The target is a NIPSNAP domain-containing protein from Chloroflexota, and the sequence here may be a single domain of it. The site is a loop with exposed backbone and valines, flanked by helices that carry several acidic side chains.

Target sequence: MAILQRRIFYGKVGKGAELIEHVRRMDAIMTDHGVVNSMKVLSDFNSGRTDRTDRIVVEFRYDSLSDMESVETQMLTEPGSQKDFDEFVAGLGELIHHSEVEHWRLHS

Starting nanobody (VHH): QVQLVESGGGLVQPGGSLRLSCAASGFTIRNFLMGWFRQDPGKEREFVAALINREGGTAYADSVKGRFTISRDNAKNTLYLQMNNPKPEDTAVYYCARMGRLIGGKVDESRTYWGQGTQVTVSS

The predicted pose of the binder on its target:
Amino acid sequence: MAILQRRIFYGKVGKGAELIEHVRRMDAIMTDHGVVNSMKVLSDFNSGRTDRTDRIVVEFRYDSLSDMESVETQMLTEPGSQKDFDEFVAGLGELIHHSEVEHWRLHS
Amino acid sequence: QVQLVESGGGLVQPGGSLRLSCAASGFTIRNFLMGWFRQDPGKEREFVAALINREGGTAYADSVKGRFTISRDNAKNTLYLQMNNPKPEDTAVYYCARMGRLIGGKVDESRTYWGQGTQVTVSS
């Protein structure tokens, strides 16, 4: 069963553009380690709420739960990967006020 | 443990065909950049072909375009190189790779996993 993972970053007011550039580092890190990924970046627009105008969503699609586990496990064990993602997370501190992760089953 | 095992090398006549296989274990090949490289003794490894996305997008060295085809079988976790109309200059050891970032035909060696290689010899 296909899985959609959504990583939701709630940007501080006015930080949306900077946050979009920052989240692209997730793709860069994965690509540097040779991972072919399905990453999509979405920005919230026209929601009518000021607390959501700087919200950025990063989506990953996996063919199955085991596919997702395989990719994530490999990234945890690759040399240098943990440091790269730690630096990414550290950079979020000035850009977001919180984040969420959602996992969705895609029914066919 | 990432492992790549090439097979299918051997002697082939010019104008014939040969298919190389690379059995992968320790990872799922469709989630990674996969490619074929080749090397003559005393020379650098030369890029041949790569699968660059999940949809089966490909990249080829100019010297093999139209003659070689890279493909994969996700169910068997196996990468292939179909070599049609081989020429004497295609004689080399062929390596399967799980690649790091590829820029301008050069791969990041520090993030690349290589197989042991299989010899292809194109004779007259």
């Amino acid at each position: 069963m296909a899985i959609l993972q959504r990583r939701i970053f709630y940007g501080k007011v006015g930080k949306g553009a900077e946050l979009i550039e920052h989240v692209r580092r997730m793709d860069a890190i994965m690509t540097d380690h040779g991972v072919v990924n399905s990453m999509k970046v979405l920005s919230d627009f026209n929601s009518g709420r000021t607390d959501r105008t700087d919200r950025i969503v990063v989506e990953f699609r996996y063919d199955s739960l085991s596919d997702m586990e395989s990719v994530e496990t490999q990234m945890l064990t690759e040399p240098g990967s943990q440091k790269d993602f730690d630096e990414f997370v550290a950079g979020l501190g000035e850009l977001i006020h919180h984040s969420e992760v959602e996992h969705w089953r895609l029914h066919s | 443990q990432v492992q790549l095992v090439e097979s299918g090398g051997g002697l082939v006549q010019p104008g014939g065909s040969l298919r190389l296989s690379c059995a992968a274990s320790g990872f799922t090949i469709r989630n990674f950049l996969m490619g074929w490289f080749r090397q003559d003794p005393g020379k650098e490894r030369e890029f041949v072909a790569a699968l660059i996305n999940r949809e089966g997008g490909t990249a080829y060295a100019d010297s093999v375009k139209g003659r070689f085809t890279i493909s994969r079988d996700n169910a068997k976790n196996t990468l292939y190189l179909q070599m049609n109309n081989p020429k004497p200059e295609d004689t080399a050891v062929y390596y399967c790779a799980r690649m790091g970032r590829l820029i301008g035909g050069k791969v990041d060696e520090s993030r690349t996993y290589w197989g042991q290689g299989t010899q292809v010899t194109v004779s007259s």

Both chains are numbered sequentially, with no antibody numbering scheme, and all mutations are in the nanobody. Every structure and effect below is computed, and none has been checked by experiment.

At the start, CDR1 residues N31 and L33 make backbone hydrogen bonds with target V36 and G34, while F32 rests against target V35 and Q74. Arginines supply the salt bridges: R30 to target D63, R54 to target D63 and D67, R98 to target E78, and R101 to target D32. This design is the initial running best, and each mutant is built on and compared with the running best of the moment.

I52T with R98A has a strongly negative predicted effect, and the mutant cannot be placed reliably on the target. In CDR2, I52 only grazes target V36, whereas R98 in CDR3 pairs with target E78. Alanine cannot make that salt bridge, a plausible cost, though the threonine may also contribute.

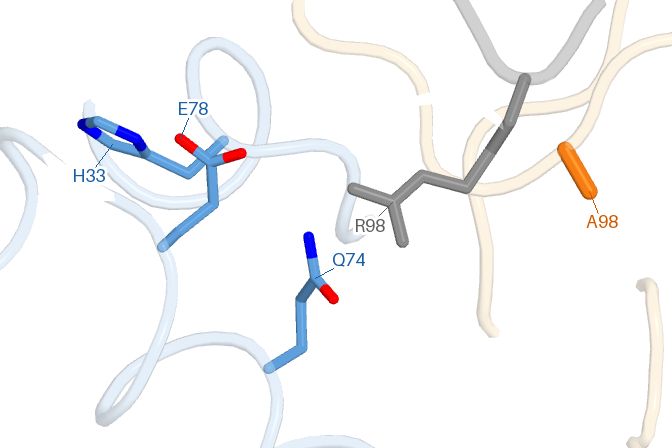
R98A near target H33, Q74 and E78, with the old side chain in gray, the new one in orange and target residues in blue. Each close-up shows one of several predicted models, with close polar atoms joined by dashes; the text counts only contacts that most of the models share.

For T28P with Y113H, the predicted effect is positive. In CDR1, T28 hydrogen bonds to target S70, and proline trades this for a snug fit against target D67, S70 and V71. Its ring may also stiffen the loop. In CDR3, histidine keeps the tyrosine's hydrogen bond to target E78 and adds close contact with it, while F32 gains contact with target V71. Both mutations enter the running best.

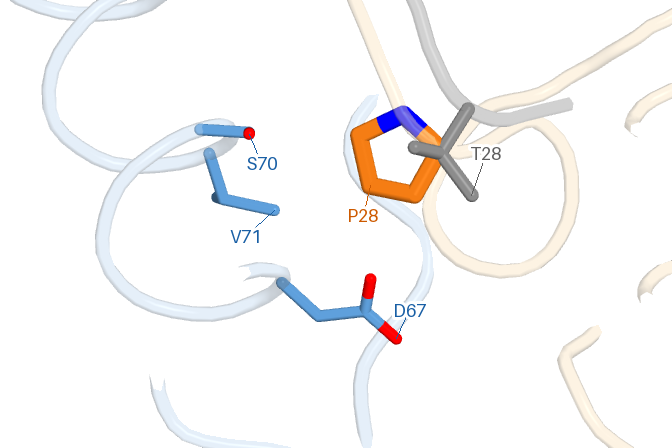
T28P beside target D67, S70 and V71.

F27D with G100S gives a large negative predicted effect, leaving no dependable model of the complex. F27 in CDR1 lies against target Q74, and aspartate replaces its ring with a negative charge near an acidic surface. G100 in CDR3 skims target T31 through G34, where serine may be awkward to accommodate. Either change could be responsible.

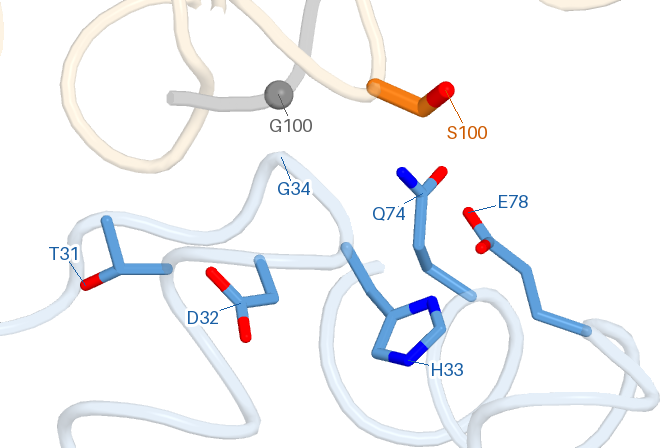
G100S near target T31, D32, H33 and G34.

The predicted effect of G26N with F32L, both in CDR1, is negative. The backbone of G26 hydrogen bonds to target Q74, but asparagine holds no lasting contact. F32 sits against target V35, V71 and Q74, while leucine only brushes the surface, suggesting that it fills this space less well. R30 and R54 gain salt bridges to target D67, but P28 loses contact with target D67 and V71.

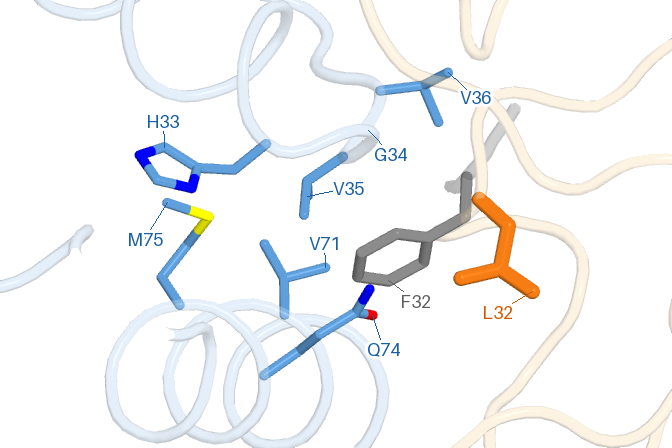
F32L among target V35, V36, V71 and Q74.

With F27H and N53M, the predicted effect is strongly negative. The smaller, more polar histidine hardly reaches target Q74, which F27 touches closely. Position 53 in CDR2 only grazes target V36 as either residue. P28 comes away from target D67 and V71, and R54 from target V36, so the pair seems to loosen the fit beyond the mutated positions.

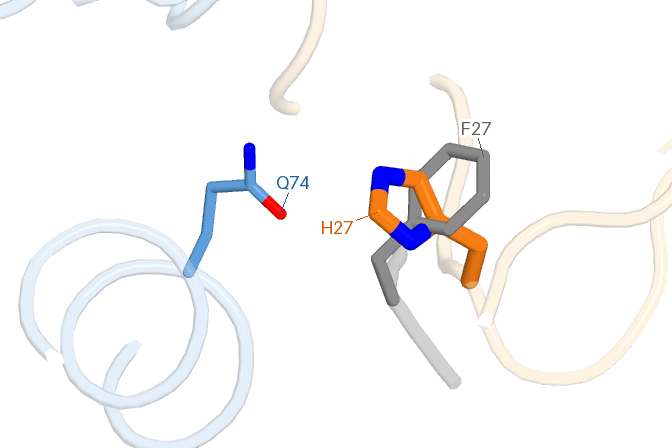
F27H next to target Q74.

R98K with G100A, both in CDR3, has a negative predicted effect. Lysine keeps the arginine's hydrogen bond to target Q74 but loses the salt bridge to target E78, which R111 picks up. Alanine improves on glycine's faint contacts, touching target H33 and making a backbone hydrogen bond with target G34. However, F27, P28 and R111 each lose a packing contact, so the local gain may come at the expense of the wider fit.

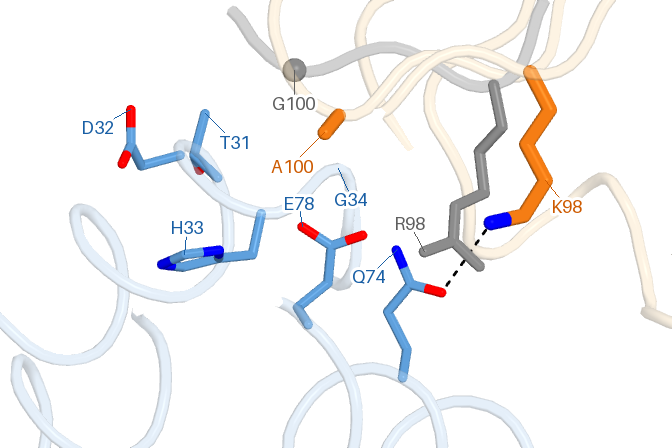
G100A and R98K with target H33, G34, Q74 and E78.

F32A with R54E produces a large negative predicted effect, and the binding mode becomes uncertain. Alanine removes the ring that covers target V35, V71 and Q74. R54 in CDR2 lies along target V36 and N37 and pairs with target D63, so glutamate probably turns attraction into repulsion. Both are plausible losses, and this mutant cannot separate them.

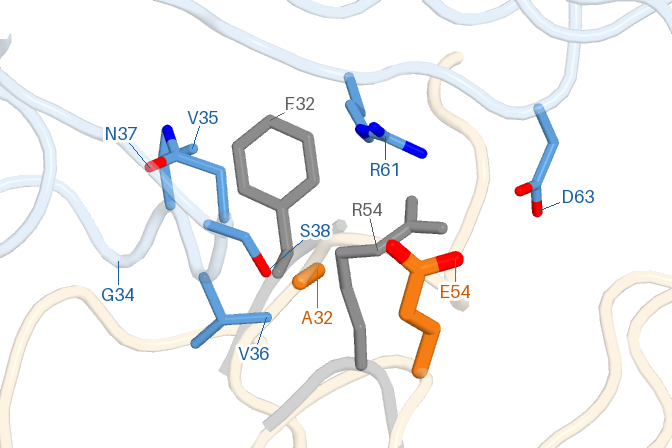
F32A and R54E, laid onto the earlier design's pose, near target V35, V36, N37 and D63.

For L33I with R111Y, the predicted effect is strongly negative. Isoleucine in CDR1 keeps the leucine's backbone hydrogen bond and contact with target G34. In CDR3, R111 touches target D32, hydrogen bonds to target H33 and pairs with target D84, whereas tyrosine finds no stable partner. That is the most visible loss, but F27, P28 and F32 also shed contacts, and isoleucine's branch near the backbone may disturb CDR1.

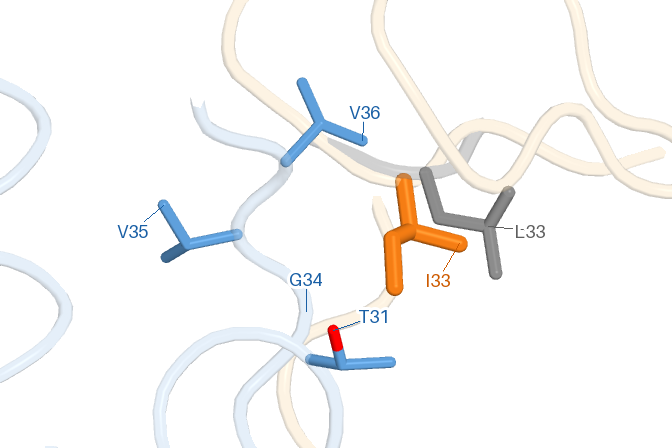
L33I beside target T31, G34, V35 and V36.

The predicted effect of P28F with G100E is large and negative, with no trustworthy placement of the nanobody. Phenylalanine puts a bulky ring where the compact proline meets target D67, S70 and V71. Glutamate brings bulk and negative charge to a position that skirts target D32 and the adjoining loop. Crowding at either position is a reasonable guess.

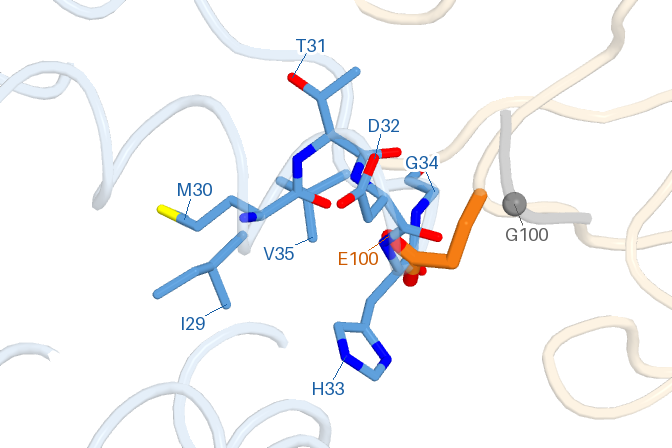
G100E, laid onto the earlier design's pose, against target I29 through V35.

N31S with F32Y, both in CDR1, has a strongly negative predicted effect. Serine preserves the backbone hydrogen bond with target V36 but lacks asparagine's contact with target V71. Tyrosine still touches target V35 and V71, yet loses target Q74. F27 and P28 lose contacts too, as does H113. A shorter side chain beside an added hydroxyl may be enough to unseat the loop.

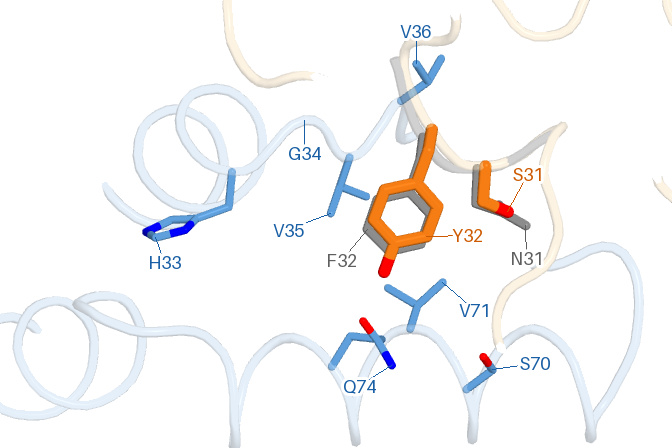
F32Y and N31S with target V35, V36, V71 and Q74.

L33I with R98P yields a large negative predicted effect, and no convincing complex emerges. L33 normally sits against target G34, while R98 reaches target Q74 and E78. Proline can make neither of the arginine's polar interactions and may distort the base of CDR3. The isoleucine's share is unknown.

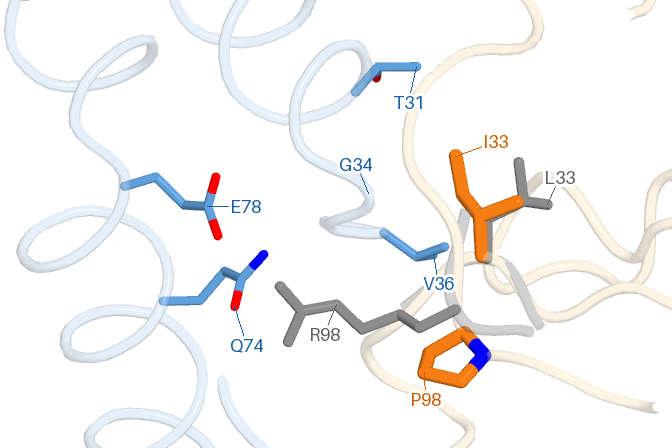
L33I and R98P near target G34, V36, Q74 and E78.

With F32E and L33K, the predicted effect is strongly negative, and the nanobody's position is unresolved. These neighboring hydrophobic residues cover target G34, V35, V71 and Q74. Charged replacements are costly to bury without partners, which probably makes them a poor match for this uncharged patch.

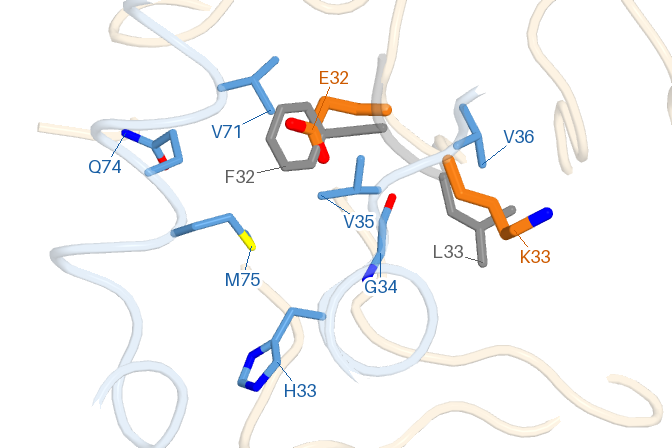
L33K and F32E, laid onto the earlier design's pose, near target G34, V35, V71 and Q74.

G105V with H113Y, both in CDR3, has an essentially neutral predicted effect, so the running best is unchanged. Position 105 makes no sustained contact as glycine or valine, and tyrosine touches and hydrogen bonds to target E78 as histidine does. Restoring tyrosine at little apparent cost hints that T28P supplied the earlier gain, although the accompanying valine keeps this from being a clean test.

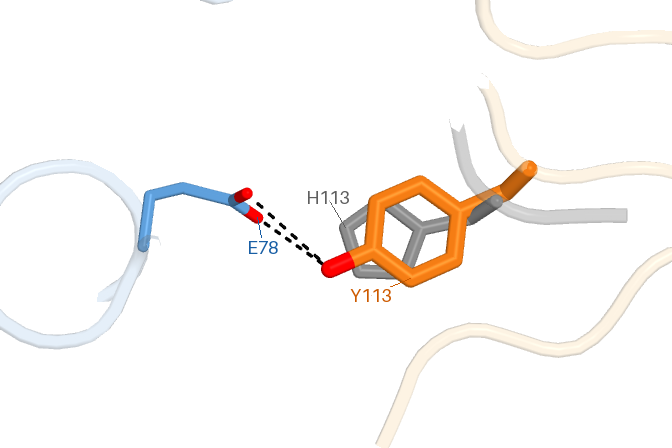
H113Y beside target E78.

The predicted effect of F27Y with M99Q is strongly negative, and the complex cannot be modelled with confidence. Tyrosine adds a hydroxyl to the ring that meets target Q74. Glutamine replaces a CDR3 methionine that only brushes target H33 and G34. These modest contacts do not explain so large an effect, and the residues may instead help shape the loops.

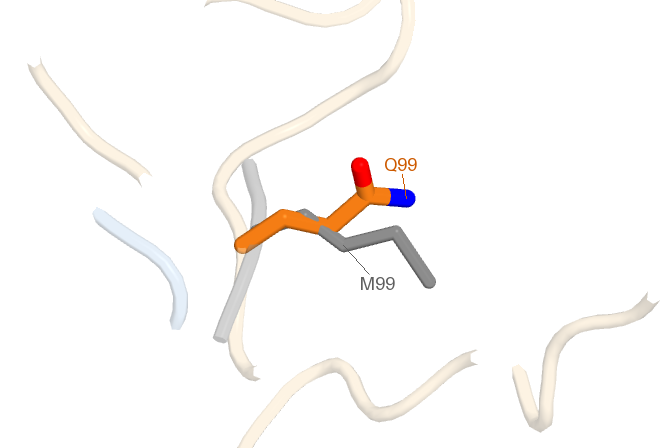
M99Q, with no target residue close enough to be drawn.

For R101K with R111F, both in CDR3, the predicted effect is positive. The nanobody shifts on the target. Lysine keeps the salt bridge to target D32, gives up contact with target T31 and gains a backbone hydrogen bond to target E78. Position 111 leaves target D32, H33 and D84, and its new ring settles against target Q74, T77, E78 and P79. M99 gains a backbone hydrogen bond to target Q74, while F27 loses its contact there.

The newly covered surface plausibly offsets the lost polar contacts. The similar R111Y found no such contact, but it came with L33I and without R101K, so phenylalanine cannot take sole credit. Both mutations join the running best.

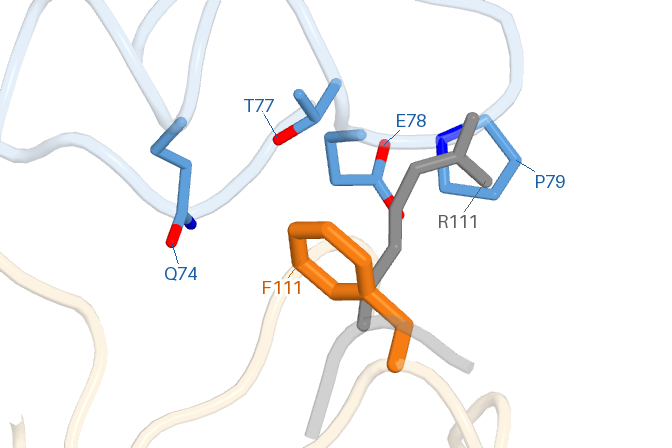
R111F with target Q74, T77, E78 and P79, with the old binder laid onto the new pose.

P28T with L33I, both in CDR1, has a large negative predicted effect, and the docking becomes unreliable. Threonine removes the proline ring from target D67, and isoleucine alters the residue held against target G34. Threonine was compatible with the starting complex, while every mutant containing L33I fares much worse. This casts suspicion on isoleucine, though it is never tested alone.

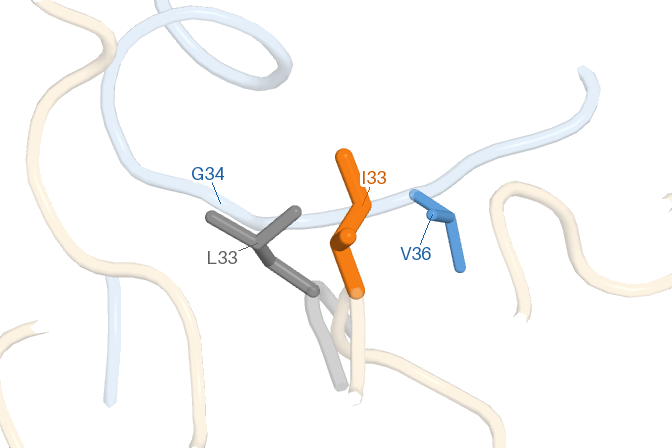
L33I next to target G34 and V36.

The best design overall carries T28P, R101K, R111F and Y113H. Its modelled interface is confident, and its predicted binding is far better than that of the start.

Final sequence: QVQLVESGGGLVQPGGSLRLSCAASGFPIRNFLMGWFRQDPGKEREFVAALINREGGTAYADSVKGRFTISRDNAKNTLYLQMNNPKPEDTAVYYCARMGKLIGGKVDESFTHWGQGTQVTVSS

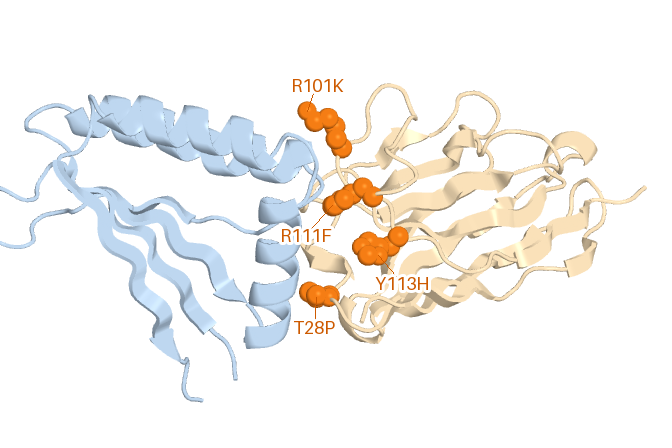
The final complex, with the target in pale blue, the nanobody in pale orange and side chains that differ from the start as orange spheres.

Against this target, the predictions favor a CDR1 that pairs its backbone with the exposed loop, N31 with target V36 and L33 with target G34. Around that pairing they favor a compact proline at 28, phenylalanine at 32 against target S70, V71 and Q74, and leucine at 33. Positive side chains suit the acidic rim: in the final model, R30 meets target D63, R54 meets target D27 and K101 meets target D32. R98 supplies a hydrogen bond to target Q74. Alongside K101, phenylalanine at 111 is favored for covering target Q74, T77, E78 and P79, while 113 appears to accept histidine or tyrosine.

Because the mutations come in pairs, the warnings are tentative. The predictions disfavor charges at 32 and 33, smaller or more polar side chains at 32, isoleucine at 33, and acidic residues at 27, 54 or 100. They also favor keeping F27, R98 and G100, since every mutant that replaces one of them has a negative predicted effect.